# Side-chain changes in a minibinder against a glutaredoxin family protein

The target is a glutaredoxin family protein from Microbacteriaceae.

Target sequence: MAGRAAGGAIRGLAYAGRMSATVLTLVGKPGCHLCDDARGVVTQVLEGLDATRAAEVTLEERSILDDPALADRFAEEIPVLLIDGRVHNYWRIDAERLRQALVER

Starting minibinder: GQEPITERTEEELFRALVEDPEEFLRLIERFDSPKHEAEFRYLREMGRNVAKILRKPYSPEYLEELKEKAKRAARKVLRRIMQ

Predicted structure:
Amino acid sequence: MAGRAAGGAIRGLAYAGRMSATVLTLVGKPGCHLCDDARGVVTQVLEGLDATRAAEVTLEERSILDDPALADRFAEEIPVLLIDGRVHNYWRIDAERLRQALVER
Amino acid sequence: GQEPITERTEEELFRALVEDPEEFLRLIERFDSPKHEAEFRYLREMGRNVAKILRKPYSPEYLEELKEKAKRAARKVLRRIMQ
């Protein structure tokens, strides 16, 4: 039965599409003023989402001080915002661009 | 439009990035090319970020740290363009 592409995606799409979390990862460190500013922008964008969309977005925060692999990868570019693991912005977060990425569709 | 980046112009770009980011943004237009679209997009975003950050009331010590980080990050990208 080859219906997996259509049937599986369609069956799961109605449920999984609304239950799929978008994961925001904000990578920074304590004492970083740019990081504090970036957190404020991300928080403000999240507070502006409607309740349904907000429930689908998870924000995790990571510190390069706690994770050498993150430091190796991003030390020169923190704060870094990743959306589902892909770099979206570094140093400064563009609030409207982030909002569009989160409400796109 | 497209002009090769030389060692002399690379130094000019680094100085502009941290001293006059709006001039940096004007300068990189001379070198922009479709071959390195992602690299030039990164450099323009860096220039815009530095321009705004330099106007923030951060301590001189923190600003110097940020300038050095910006130059290091930009150098990696410029080296990819120059190859």
């Amino acid at each position: 039965m080859a219906g997996r592409a259509a049937g599986g995606a369609i069956r799961g799409l109605a449920y999984a599409g609304r239950m799929s979390a978008t994961v925001l990862t904000l990578v920074g460190k304590p004492g970083c003023h740019l990081c504090d500013d970036a957190r404020g922008v991300v928080t403000q964008v999240l507070e502006g989402l409607d309740a349904t969309r907000a429930a689908e977005v998870t924000l995790e925060e990571r510190s390069i001080l706690d994770d050498p692999a993150l430091a190796d990868r991003f030390a020169e570019e923190i704060p870094v915002l990743l959306i589902d693991g892909r770099v979206h912005n570094y140093w400064r977060i563009d609030a409207e661009r982030l909002r569009q990425a989160l409400v796109e569709r | 439009g497209q002009e090769p980046i030389t060692e002399r112009t690379e130094e000019e770009l680094f100085r502009a990035l941290v001293e006059d980011p709006e001039e940096f943004l004007r300068l990189i237009e001379r070198f922009d090319s479709p071959k390195h679209e992602a690299e030039f997009r990164y450099l323009r975003e860096m220039g815009r970020n530095v321009a705004k950050i330099l106007r923030k009331p951060y301590s001189p010590e923190y600003l110097e740290e940020l300038k050095e980080k910006a130059k290091r990050a930009a150098r990696k990208v410029l080296r990819r363009i120059m190859q």

All structures and outcomes here come from computational prediction and assessment of the interface, not from measurement.

## Candidate 1: E45H, K69I and R72N

With E45H, K69I and R72N, predicted binding is greatly reduced. In the starting binder, Glu45 on helix 3 hydrogen-bonds to target Asn89. On helix 4, Lys69 bonds to the backbone of target Ala75, and Arg72 forms a salt bridge with target Glu76. The candidate has no reliable placement, so the loss of these polar links is only a possible cause. The starting binder remains the working design.

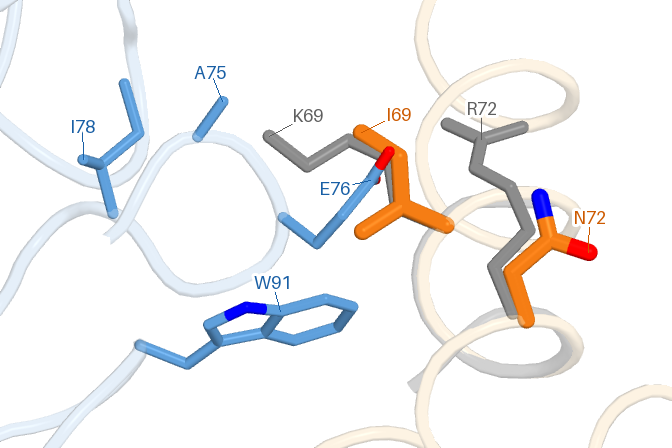
K69I and R72N overlaid on the earlier pose, with old side chains gray, new ones orange, and target Ala75, Glu76, Ile78 and Trp91 blue. In every panel, a dashed line is a polar contact in that particular model; some don't hold up in repeat predictions, and the text doesn't count them.

## Candidate 2: L66M

L66M, on helix 4, underperforms in silico. The binder's Leu66 rests against target Leu34, whereas the methionine version cannot be positioned with confidence. Both side chains are hydrophobic, so greasiness alone seems insufficient; flexible methionine may offer a less well-defined surface.

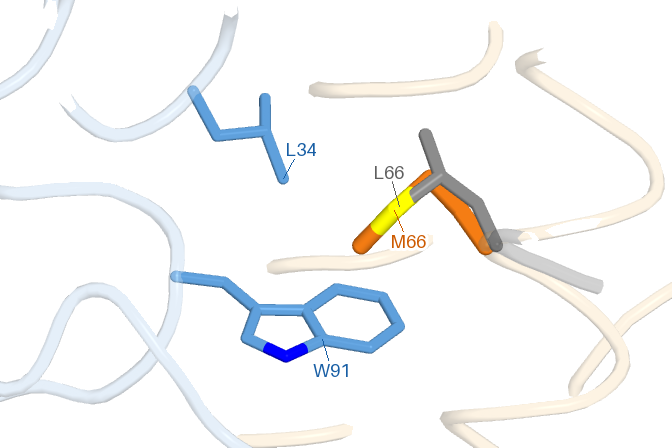
L66M beside target Leu34 and Trp91.

## Candidate 3: Y42R, K52R and A70G

Together, Y42R, K52R and A70G come out behind in the prediction. On binder helix 3, Tyr42 hydrogen-bonds to target Glu77 and lies against Tyr90, while Lys52 sits near the target's likewise positive Arg92. Ala70, on helix 4, touches target Trp91. Arginine at 52 keeps the like charge, and glycine may loosen its helix, but the new pose is too uncertain to test either idea.

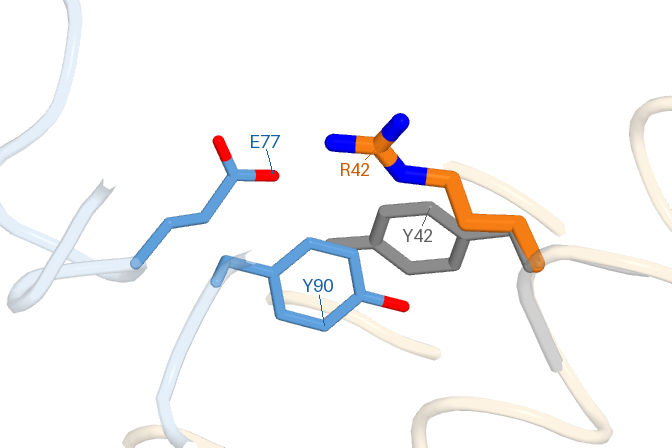
Y42R superimposed on the earlier pose, with target Glu77 and Tyr90.

## Candidate 4: L66F

Predicted affinity is higher with L66F. Phenylalanine keeps leucine's contact with target Leu34 and also reaches Trp91, suggesting that a broad, rigid ring spans this hydrophobic patch better than leucine or methionine.

Nearby, binder Tyr62 gains packing against target Leu34, and binder Ala73 against Trp91. This apparently outweighs the losses, which include the salt bridge from Lys56 to target Asp37 and the bond from Lys69 to target Ala75. L66F enters the working design.

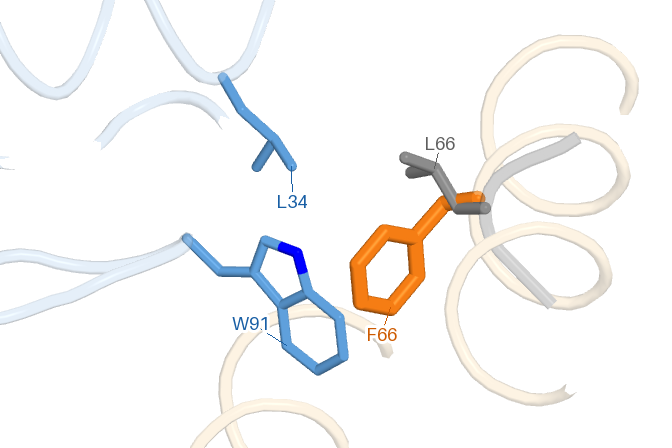
L66F with target Leu34 and Trp91.

## Candidate 5: M46Q

M46Q is expected to reduce affinity sharply. Met46, on binder helix 3, leans on target Trp91 and makes a backbone hydrogen bond to Tyr90. Glutamine still touches Trp91, but the bond is gone and the binder sits differently. A polar amide is probably a poor substitute for methionine against this aromatic surface.

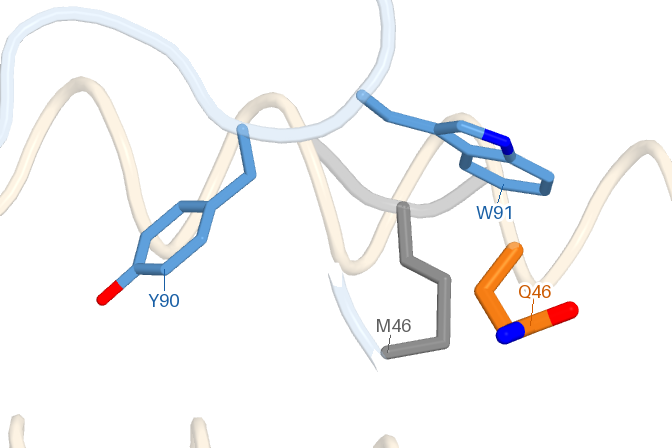
M46Q next to target Tyr90 and Trp91.

## Candidate 6: E45H and N49H

The helix 3 pair E45H and N49H falls far behind in the prediction. In the working design, Glu45 lies against target Tyr90, while Asn49 hydrogen-bonds to that residue's backbone and touches target Arg92. Histidine rings may not reproduce this geometry, although without a trustworthy pose that remains conjecture.

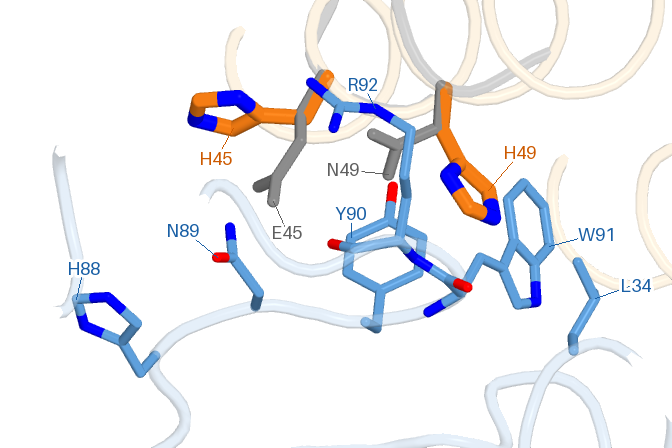
E45H and N49H laid over the earlier pose, with target residues including Asn89, Tyr90, Trp91 and Arg92.

## Candidate 7: E45G, V50M and F66Y

Predicted affinity is much lower with E45G, V50M and F66Y. Glycine removes the binder side chain that meets target Tyr90. The other changes enlarge Val50 on helix 3 and add a hydroxyl to Phe66 on helix 4, both of which contact target Trp91. Crowding or a less stable helix could be responsible, but no dependable complex emerges to distinguish them.

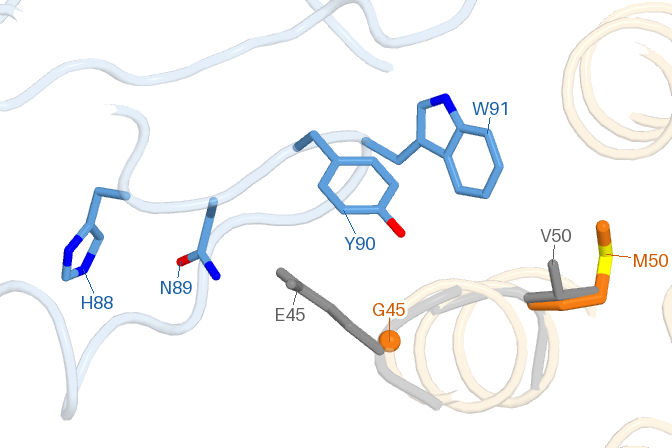
E45G and V50M on the earlier pose, alongside target His88, Asn89, Tyr90 and Trp91.

## Candidate 8: Y42I and K69M

The candidate carrying Y42I and K69M outperforms the working design in silico. Binder Ile42 gives up tyrosine's hydrogen bonds to target Glu77 and Tyr90, and only grazes the latter. Binder Met69 retains lysine's packing against target Glu76 and Trp91 but loses a bond to the Ile78 backbone.

These losses do not explain the gain. An uncharged chain may be easier to bury beside Trp91, but neither change is tested alone. Both are carried forward.

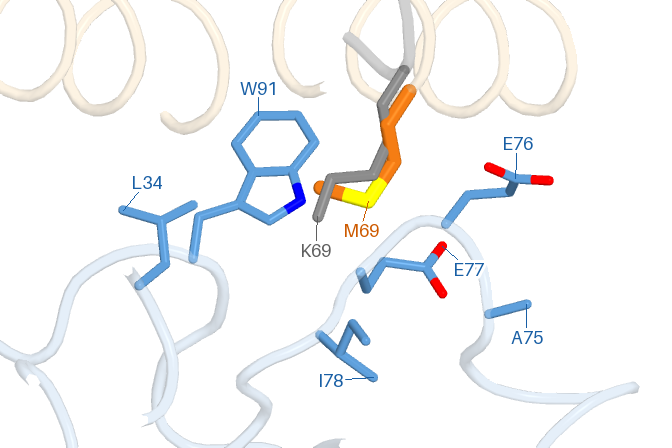
K69M among target residues including Glu76, Ile78 and Trp91.

## Candidate 9: E45L, A73L and K76R

Combining E45L, A73L and K76R strongly reduces predicted binding. Beforehand, binder Glu45 touches target Tyr90, while on helix 4 Ala73 meets target Trp91 and Lys76 pairs with target Glu77. Arginine preserves the charge, so the leucines may be more disruptive, but the binder's placement is unreliable and no single change can be blamed.

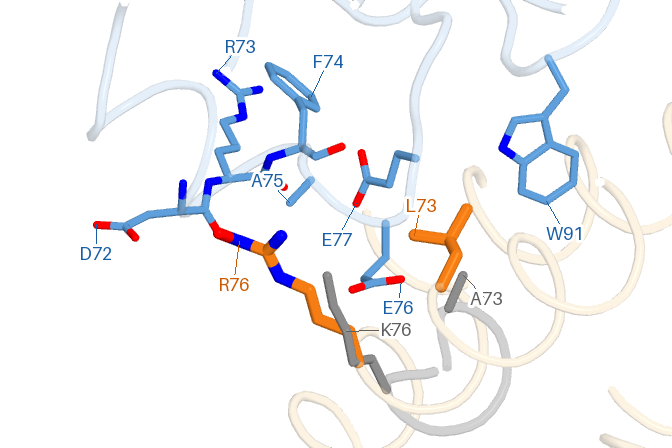
A73L and K76R with nearby target residues, including Glu76, Glu77 and Trp91.

## Candidate 10: A70Y

On its own, A70Y underperforms by a wide margin in silico. The methyl group of binder Ala70 sits directly against target Trp91, and with tyrosine there the prediction finds no convincing arrangement. Most likely, the ring has no room where helix 4 approaches the tryptophan so closely.

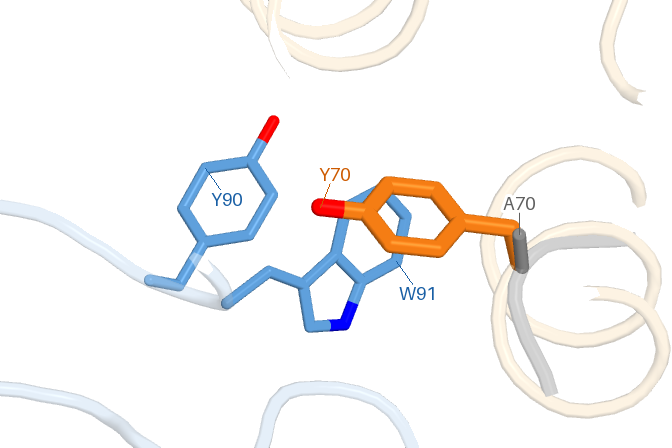
A70Y overlaid on the earlier pose, near target Tyr90 and Trp91.

## Candidate 11: Q2G, D32R and A74V

Predicted binding is essentially unchanged by Q2G, D32R and A74V. Binder positions 2 and 32 lie in loops and 74 in helix 4, and none consistently touches the target before or after. Elsewhere, Glu45 gains a hydrogen bond to target Tyr90 and Ile53 meets target Arg92, without evident benefit. These changes are set aside.

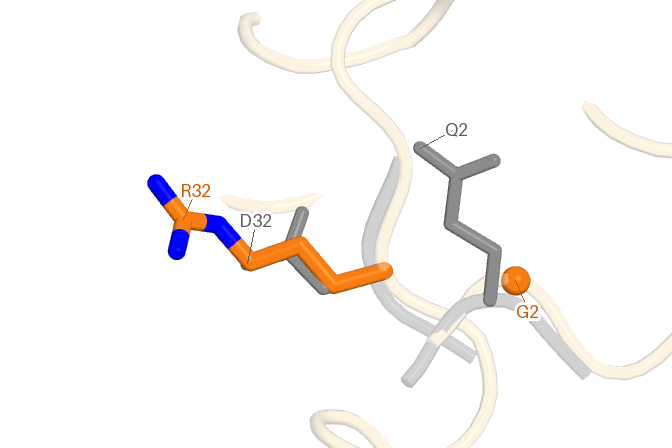
Q2G and D32R, with the old binder laid onto the new pose and no target residue close enough to draw.

## Candidate 12: K56Y and R72Y

K56Y with R72Y gives a far lower predicted affinity. In the binder loop after helix 3, Lys56 has no stable contact, whereas tyrosine touches and hydrogen-bonds to target Arg92. Binder Tyr72 stays against target Glu76 but cannot keep arginine's salt bridge, although binder Lys76 forms one there.

Meanwhile, target Tyr90 loses its packing with Met46 and its backbone bond with Asn49. The new contacts seem not to compensate for those displaced.

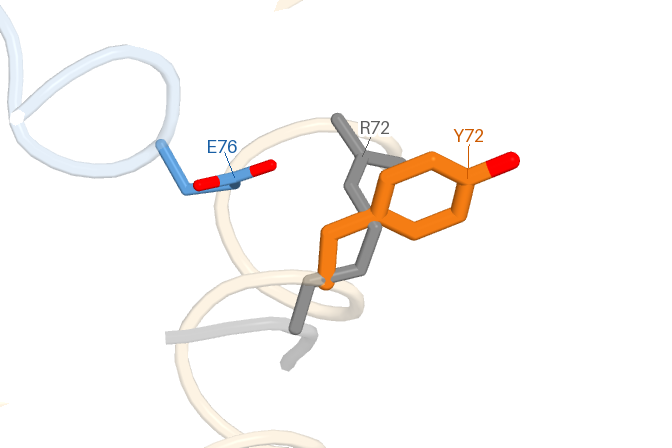
R72Y beside target Glu76.

## Candidate 13: E45T, N49D and M69K

In the prediction, E45T, N49D and M69K come out far behind. Binder Thr45 loses contact with target Tyr90, and Asp49 trades its bond to the Tyr90 backbone for a salt bridge with target Arg92. Binder Met46 also lets go of Tyr90. The restored Lys69 bonds to the backbone of target Ala75, but leaves Trp91 and approaches the target's positive Lys29.

Even with another salt bridge, from binder Glu65 to target Lys29, charge pairing appears a poor exchange for holding Tyr90 and Trp91.

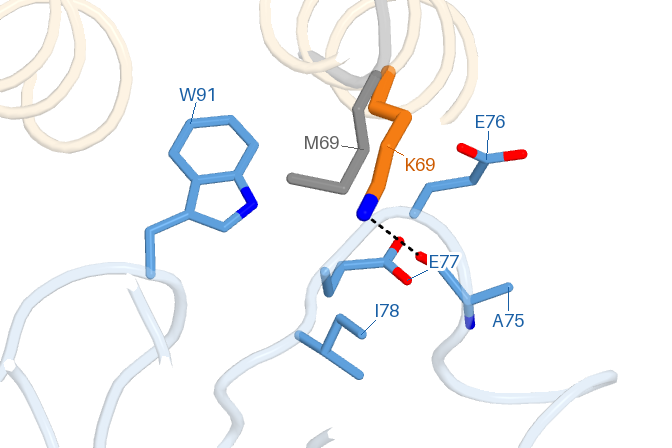
M69K with target Ala75, Glu76, Glu77, Ile78 and Trp91.

## Candidate 14: N49Y, K52W and Y62Q

A large drop in affinity is expected from N49Y, K52W and Y62Q. Binder Asn49 hydrogen-bonds to target Tyr90 and Arg92, and Lys52 also touches Arg92. On helix 4, Tyr62 covers target His33 and Leu34 and bonds to their backbones. Two bulky rings could crowd the first site while glutamine uncovers the second, though the modelled pose is too doubtful to confirm this.

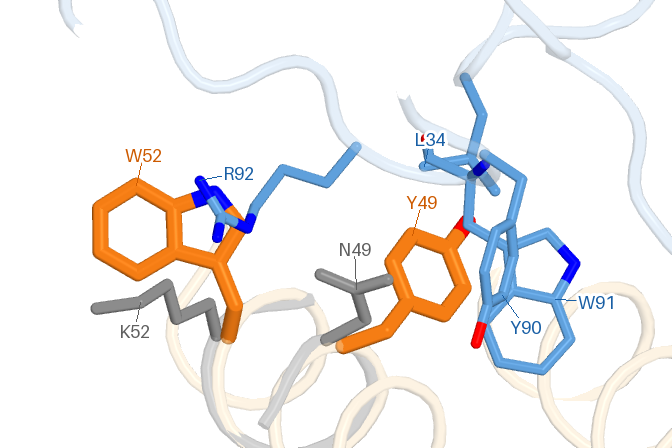
N49Y and K52W placed on the earlier pose, with target Leu34, Tyr90, Trp91 and Arg92.

## Candidate 15: Q2G, F14L and A74V

With Q2G, F14L and A74V, predicted binding is improved. Binder positions 2 and 14, the latter in helix 1, make no lasting target contact before or after, and Val74 now just brushes target Trp91. Elsewhere, Ile42 settles against target Tyr90, and Glu45 gains a bond to the Tyr90 backbone and a salt bridge with target Arg97. Met46 loses its bond to Tyr90, and Tyr58 its packing against target Asp37.

The effect looks indirect, perhaps a shift in how the binder's helices fit together. Candidate 11 shares Q2G and A74V, so F14L may help here, or D32R may mask a benefit there. All three changes join the working design.

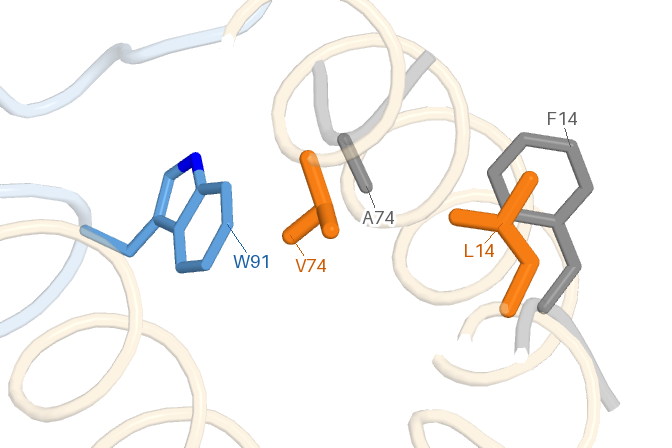
A74V and F14L, shown with target Trp91.

## Candidate 16: I42K

I42K comes out about level in the prediction. Lysine keeps isoleucine's contact with target Tyr90 and adds a salt bridge to Glu77, while binder Asn49 gains contacts with target Trp91 and Arg92. However, binder Glu45 loses its links to target Arg97 and the Tyr90 backbone, bonding to Tyr90 in another way. Gains and losses plausibly cancel, and Ile42 stays.

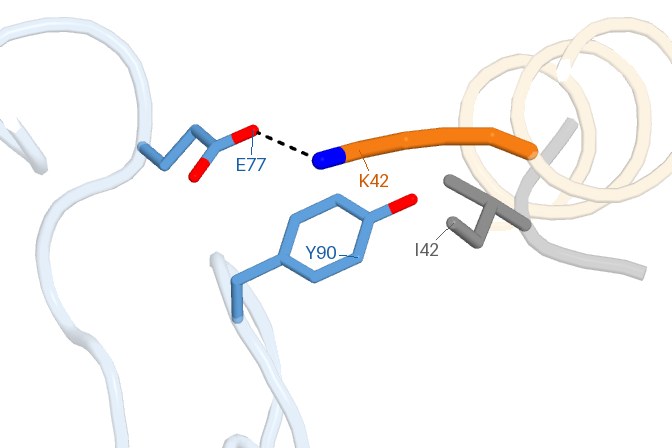
I42K near target Glu77 and Tyr90.

## Candidate 17: A73L

Predicted affinity is much lower with A73L alone. Like alanine, the binder's leucine touches target Glu76 and Trp91, and it reaches Glu77 too. Some contacts form elsewhere, but Ile42 leaves target Tyr90, and Glu45 loses both the Tyr90 backbone and target Arg97. Extra bulk on helix 4 may lever this end of helix 3 away, which would also fit candidate 9. Ala73 is retained.

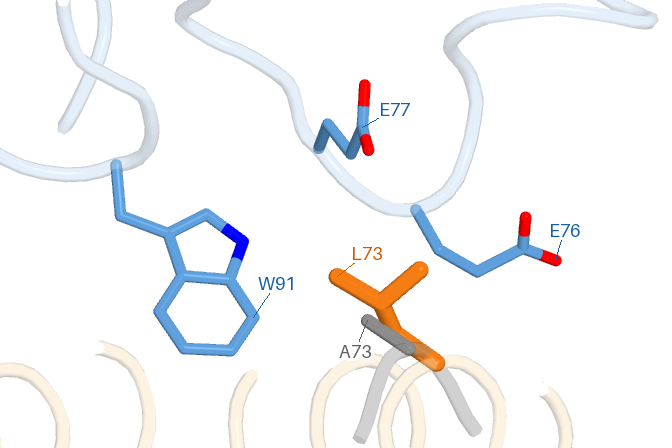
A73L with target Glu76, Glu77 and Trp91.

## The resulting design: Q2G, F14L, Y42I, L66F, K69M and A74V

Candidate 15 ranks highest in the series and far outperforms the starting binder in silico.

Final sequence: GGEPITERTEEELLRALVEDPEEFLRLIERFDSPKHEAEFRILREMGRNVAKILRKPYSPEYLEEFKEMAKRAVRKVLRRIMQ

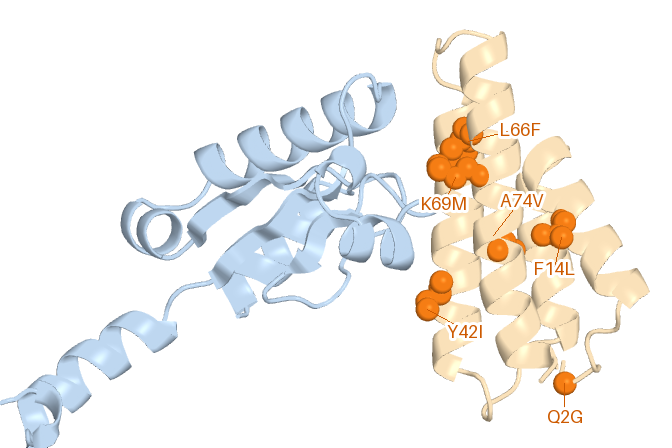
The whole final complex, with the target pale blue, the binder pale orange and side chains that differ from the start as orange spheres.

## What this target wants from a binder

The predictions favor a fitted hydrophobic surface around target Trp91 and Leu34. The binder supplies it through Met46, Val50 and Ile53 on helix 3, and Phe66, Met69, Ala70 and Ala73 on helix 4. Single changes give the clearest preferences: phenylalanine over leucine or methionine at 66, methionine over glutamine at 46, and small side chains at 70 and 73.

Around that core, the favored design holds the backbone of target Tyr90 through the polar side chains of Glu45 and Asn49. It covers target His33 and Leu34 with the rings of Tyr58 and Tyr62, and meets target Glu76 and Glu77 with positive Arg72 and Lys76. These preferences are less certain, since none of these binder positions is changed alone. Position 42 accepts either isoleucine or lysine against target Tyr90.

The predictions argue against adding bulk at binder positions 70 and 73, putting a polar amide at 46, or gaining peripheral salt bridges at the expense of contact with target Tyr90 and Trp91.